# Shaping a nanobody against a plasmid stabilization protein

A lone tryptophan marks the helical side of this site on a plasmid stabilization protein from Hyphomicrobiales. Beside it lie charged helix surfaces and an N-terminal strand, all facing a 117-residue nanobody. Every structure and outcome here is a computational prediction, with no laboratory measurement behind it.

Target sequence: MAEVVYSRQARADMLDVWLWIAETSGATMADTLIERIERRVSMLANHPEMGPVRPEIAEAARVLVSERWLVLYCIDEMLVRIVRVVDGARDLRQIEWSTSGKPAARS

Starting nanobody: QVQLAESGGGLVQPGGSLRLSCSASGGDFDIDYHGWYRQAPGKQRELVASILGFFKPFTNYADSVKGRFTISRDNVEKRVYLEMNNLKPEDTAVYYCNAYDDDERYWGQGTQVTVSS

Numbering is sequential along each chain rather than by an antibody scheme. Initially, the binder's CDR2 meets target Y6, W18 and the helix around E38, while CDR1 and CDR3 face the strand at E3 to V5 and the arginines R8 and R11. All mutations are in the binder, and each trial is compared with the template, the best design so far.

## Trial 1: K56S

In CDR2, K56 packs against target E35, forms a salt bridge with it and hydrogen-bonds to target E38 through its backbone. Serine improves predicted binding and is carried forward. Only the salt bridge is lost, and binder F55 gains a backbone bond to E38, suggesting that a small residue lets the loop settle against the helix.

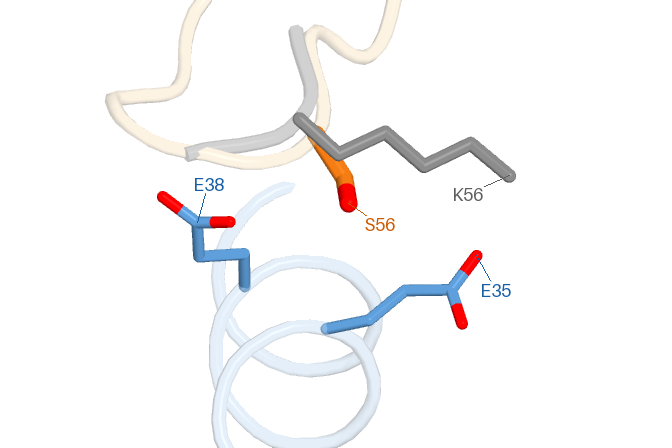
K56S beside target E35 and E38, with the old side chain gray, the new one orange and target residues blue. Here and below, any dashes link polar atoms that lie close in one sampled model; the text counts only contacts that most of the models share.

## Trial 2: F55E+S56G+D101G+R105T

Binder F55 packs on target W18, I34 and E38, and S56 on E35. In CDR3, D101 and R105 pair with target R11 and E3. Predicted binding is greatly reduced, with no reliable docking. Placing a carboxylate against a hydrophobic patch may be costly, although the four effects cannot be separated.

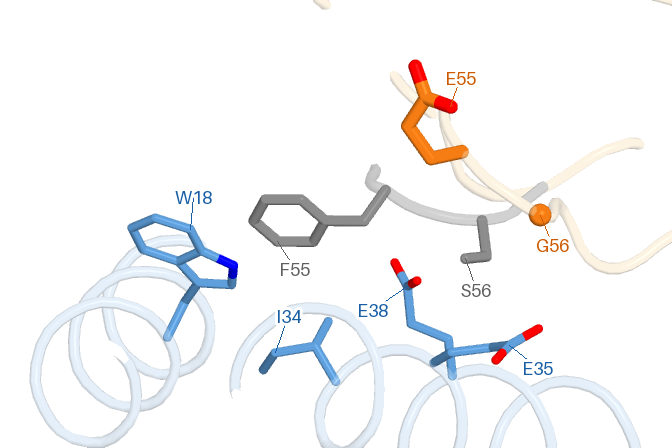
F55E and S56G laid onto the earlier pose, with target W18, I34, E35 and E38.

## Trial 3: H34F

H34, in CDR1, has no lasting contact with the target. The variant is a better predicted binder and becomes the template. Phenylalanine makes no steady contact either, so the contacts leave the gain unexplained; better packing within the nanobody is one possibility.

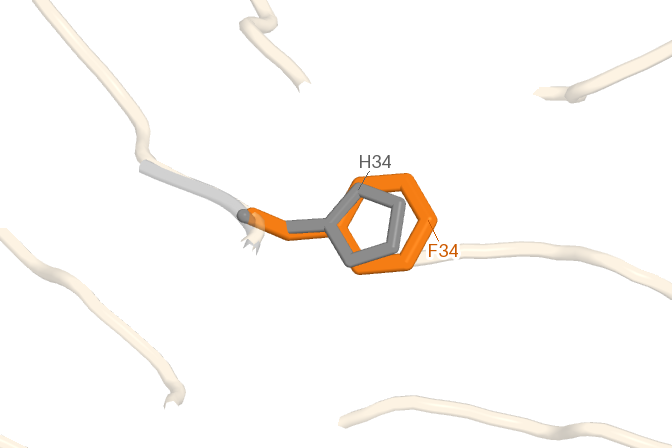
H34F, with no target residue close enough to draw.

## Trial 4: D32Y

D32 of CDR1 rests against target R11. Tyrosine is expected to hurt binding. It finds no steady partner, and although binder I31 and Y33 gain bonds to R11, binder D102 and D103 lose polar links to target R8, and N60 its bond to target N46. The rearrangement seems to cost more than it returns.

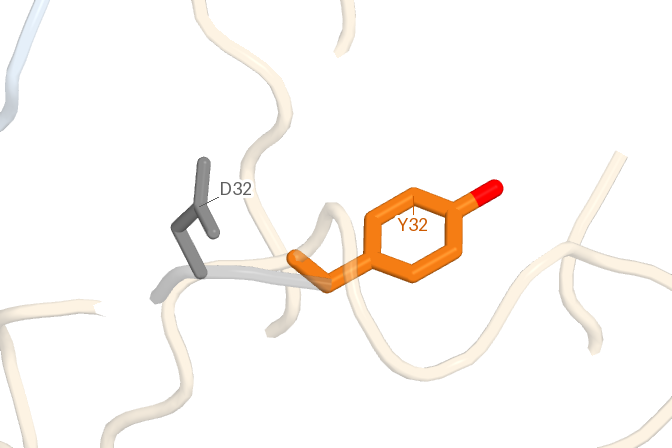
D32Y with the old binder laid onto the new pose and no target residue close enough to draw.

## Trial 5: F58Y+R105I

F58, in CDR2, lies across target E35, E38, R39 and S42, while R105 pairs with target E3. The double mutant is predicted to bind far worse. Its position on the target is uncertain, and either the added hydroxyl or the lost charge could be responsible.

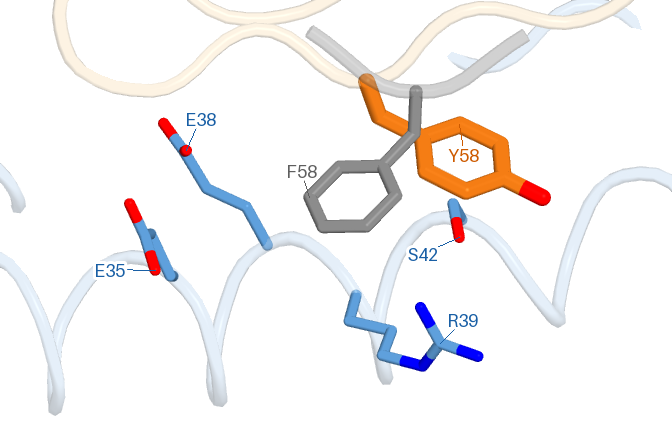
F58Y beside target E35, E38, R39 and S42.

## Trial 6: F58I

Isoleucine replaces the ring that spans target E35, E38, R39 and S42. Predicted binding falls sharply. I58 keeps three partners but misses E35, and binder N60 loses its bond to target N46. In this template, a branched chain apparently covers the helix less well than a flat ring.

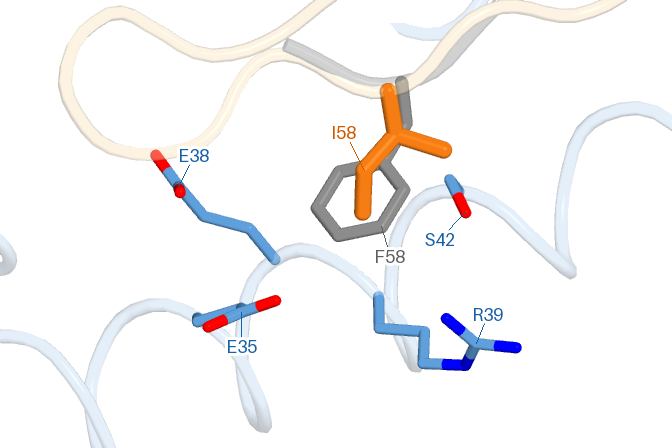
F58I beside target E35, E38, R39 and S42.

## Trial 7: D30G

D30, in CDR1, holds target R11 through a salt bridge and a backbone hydrogen bond. The glycine variant is a much poorer predicted binder. G30 only grazes R11, and the bond from binder N60 to target N46 disappears. Lost charge pairing and a looser loop are both plausible causes.

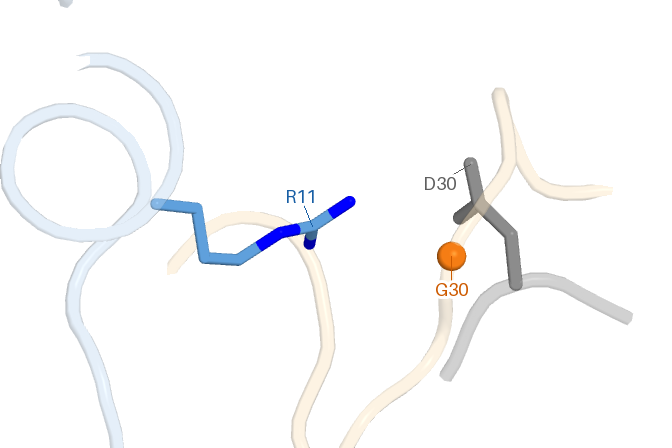
D30G beside target R11.

## Trial 8: Y33G+R105K

Binder Y33 packs on target V5, and R105 pairs with target E3. Together the mutations are expected to hurt considerably. Neither new residue keeps a steady contact, even though lysine preserves the charge, and binder D30, S56 and N60 also lose interactions. Releasing two holds on the strand may unsettle the wider interface.

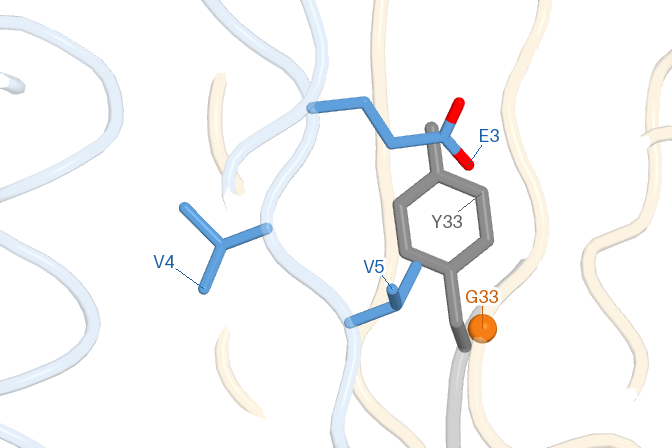
Y33G beside target E3, V4 and V5.

## Trial 9: D102I

In CDR3, D102 engages target R8 through packing, a salt bridge and a backbone hydrogen bond. With isoleucine, predicted binding is strongly reduced. Only the packing survives, and binder D103 loses its bond to the R8 backbone. Hydrophobic contact seems a poor substitute for this polar network.

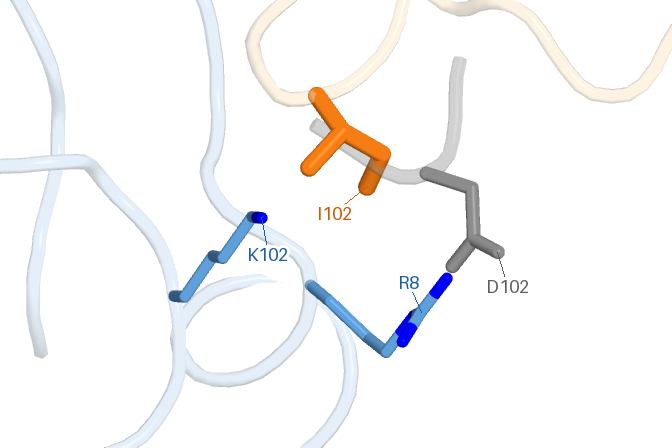
D102I beside target R8 and K102.

## Trial 10: F55Q+D103G

In this template F55 packs on target I34, and D103 bonds to the backbone of target R8. The pair is predicted to bind much worse and has no well-defined pose. Both a hydrophobic contact and a polar anchor are removed, so neither can be singled out.

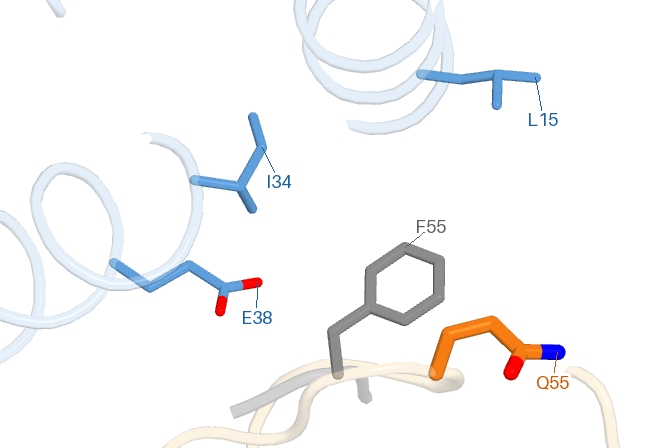
F55Q beside target L15, I34 and E38.

## Trial 11: R105H

Histidine replaces the arginine that forms a salt bridge with target E3. Predicted binding is essentially unchanged, and the template stays. H105 turns to the target's C-terminal tail, bonding to the backbone of K102 and A104 and packing on P103 and A104. These contacts may offset the lost bridge, or the bridge may contribute little.

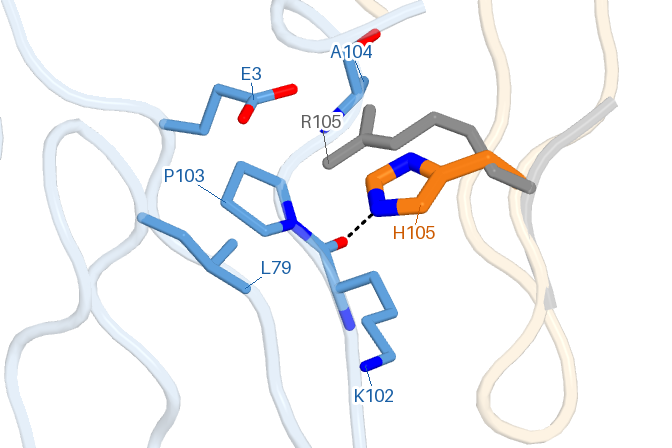
R105H with target E3, L79, K102, P103 and A104.

## Trial 12: L52V+F55M+F58R+E104W

Binder L52 packs on target V4 and Y6, F55 on I34, and F58 along the helix from E35 to S42; E104 has no steady partner. This is a far poorer predicted binder, and no dependable complex emerges. Altering three hydrophobic CDR2 contacts at once may be too disruptive, particularly with an arginine placed near target R39.

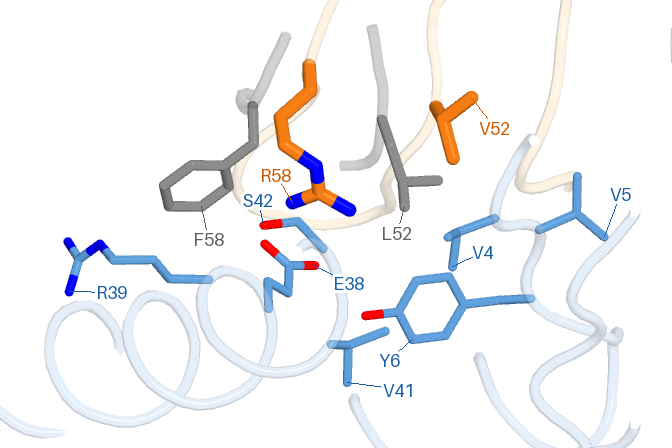
F58R and L52V with target V4, Y6, E38, R39 and S42.

## Trial 13: Y33L+E104D

Y33 covers target V5, whereas E104 makes no regular contact. Predicted binding drops steeply, leaving the docking unresolved. The missing ring is the likelier cause because it touches the target, but the shorter acid is not tested separately.

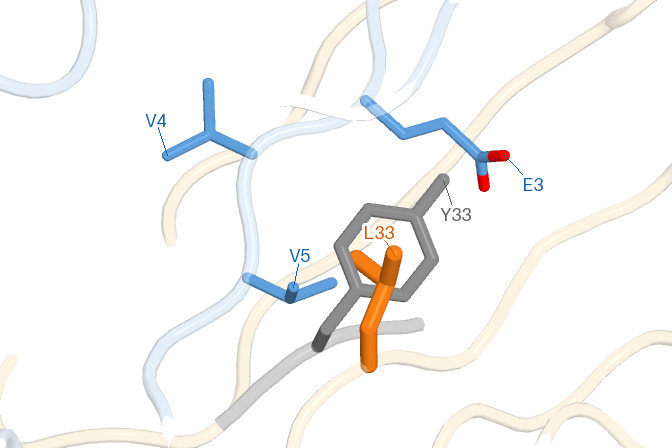
Y33L beside target E3, V4 and V5.

## Trial 14: F58Y

A single hydroxyl is added to the ring contacting target E35, E38, R39 and S42. The change is expected to hurt badly. Like isoleucine, tyrosine loses E35 while keeping the other three, so the hydroxyl may displace the ring. New contacts between binder Y33 and target E3 do not compensate. This mutation alone could account for the outcome of trial 5.

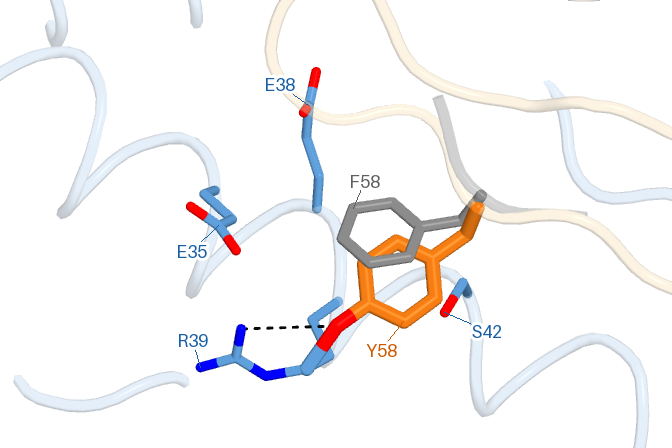
F58Y beside target E35, E38, R39 and S42.

## Trial 15: Y100F+D102E+D103E+E104R

Within CDR3, Y100 packs on target V5, D102 and D103 bond to target R8, and E104 has no steady contact. The variant is predicted to bind far worse. F100 adds target L79, and E102 keeps the R8 salt bridge while reaching S7 and R81, but E103 and R104 have no steady partners. Beyond the bond lost at position 103, the contacts offer little explanation.

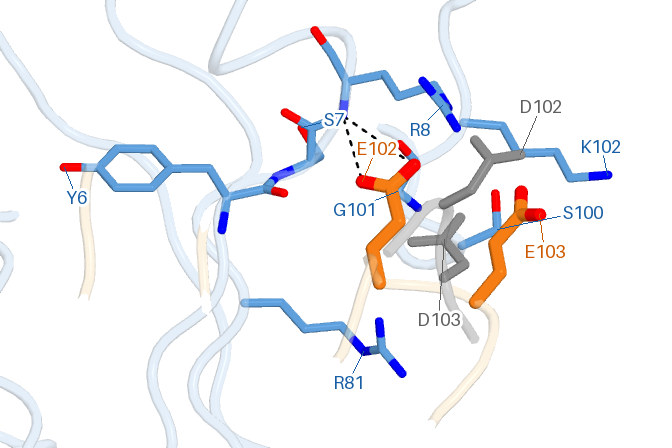
D102E and D103E with the old binder laid onto the new pose, near target S7, R8 and R81.

## Trial 16: Y33I+F54D+E104V+R105Y

Y33 and R105 contact target V5 and E3, F54 only brushes target E38, and E104 lacks a partner. Predicted binding is heavily reduced, with no convincing pose. An aspartate near E38 could be repelled, and the ring at position 33 is again missing, but the cause remains open.

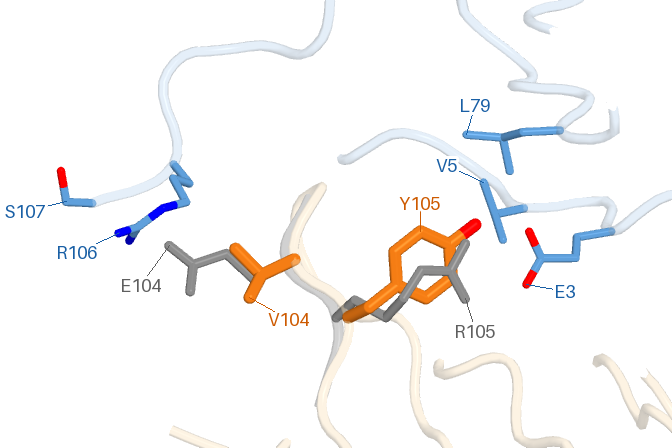
R105Y and E104V laid onto the earlier pose, near target E3, V5 and L79.

## Trial 17: D32Y+G53S

D32 rests on target R11, and G53, in CDR2, makes only slight contact with target E38. The combination is predicted to bind better and becomes the template. Neither new residue has a steady partner, but binder Y33 now packs on target Y6 and bonds to its backbone and to R11, while D30, S56 and D102 each lose an interaction. Since D32Y alone scores as a poorer predicted binder on the same template, serine makes the difference here, perhaps by restraining CDR2.

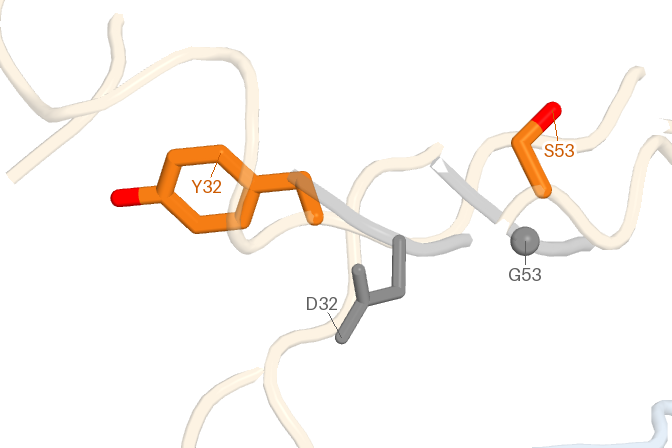
D32Y and G53S with the old binder laid onto the new pose and no target residue close enough to draw.

## Trial 18: F54R+D103N

F54 now packs on target Y6, R11 and M14, while D103 has no steady contact. The result is a much poorer predicted binder that cannot be placed reliably. An arginine would face both hydrophobic surface and the like charge of R11, although a contribution from D103N cannot be excluded.

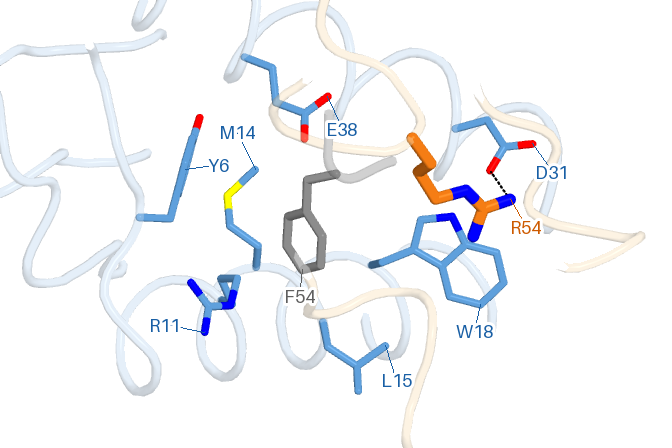
F54R beside target Y6, R11, M14 and W18.

## Trial 19: D28T+L52I+F54L+F58I

D28 has no steady partner. L52 packs on target V4 and Y6, F54 on Y6, R11 and M14, and F58 on E38, R39 and S42. Predicted binding is improved, and all four mutations are kept. T28 stays out of contact, I52 retains both partners, L54 gives up M14 and I58 gives up S42. Binder Y32 takes over from Y33 at the target's Y6 backbone and R11.

No single mutation can be credited. F58I, costly in trial 6, may be tolerated because its neighbours have changed and the ring it replaces no longer reaches E35.

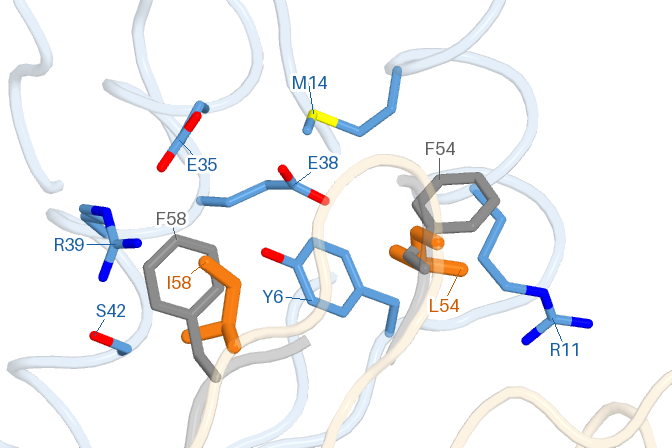
F54L and F58I with target Y6, R11, M14, E38, R39 and S42.

## The final design

The best design overall comes from trial 19. It carries D28T+D32Y+H34F+L52I+G53S+F54L+K56S+F58I, has a confidently modelled interface and is predicted to bind far better than the starting nanobody.

Final sequence: QVQLAESGGGLVQPGGSLRLSCSASGGTFDIYYFGWYRQAPGKQRELVASIISLFSPITNYADSVKGRFTISRDNVEKRVYLEMNNLKPEDTAVYYCNAYDDDERYWGQGTQVTVSS

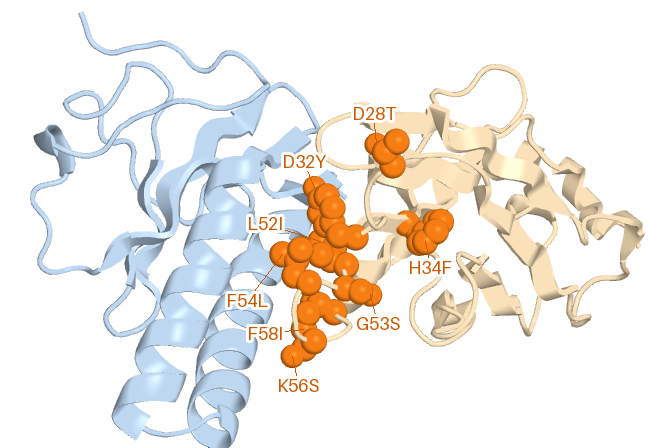
The final complex, with the target pale blue, the binder pale orange and side chains that differ from the start shown as orange spheres.

## What this target wants from a binder

The predictions favor a hydrophobic CDR2. Binder F55 covers target M14, L15, W18 and I34, while I52 and L54 flank target Y6 and I58 rests on E38 and R39. Serine suits position 56, where it bonds to E38. Phenylalanine at 34 and serine at 53, the latter alongside Y32, are favored despite lacking steady target contacts.

Along the target's strand, the modelled interface relies on tyrosines: binder Y32 meets Y6, and Y33 and Y100 cover E3 and V5. Target E3 also accepts bonds from binder Y37, N98 and R105, although histidine serves about equally well at 105. The target's R8 and R11 call for acidic partners, supplied by D102 and D103.

The predictions argue against stripping the acid from binder position 30 or 102 and against tyrosine at 58. They also disfavor charged residues in the hydrophobic CDR2 positions and replacing F55 or Y33, though that evidence comes only from combined mutations. Positions 32 and 58 need to be judged with their neighbours, since a mutation expected to hurt alone can belong to a better predicted binder.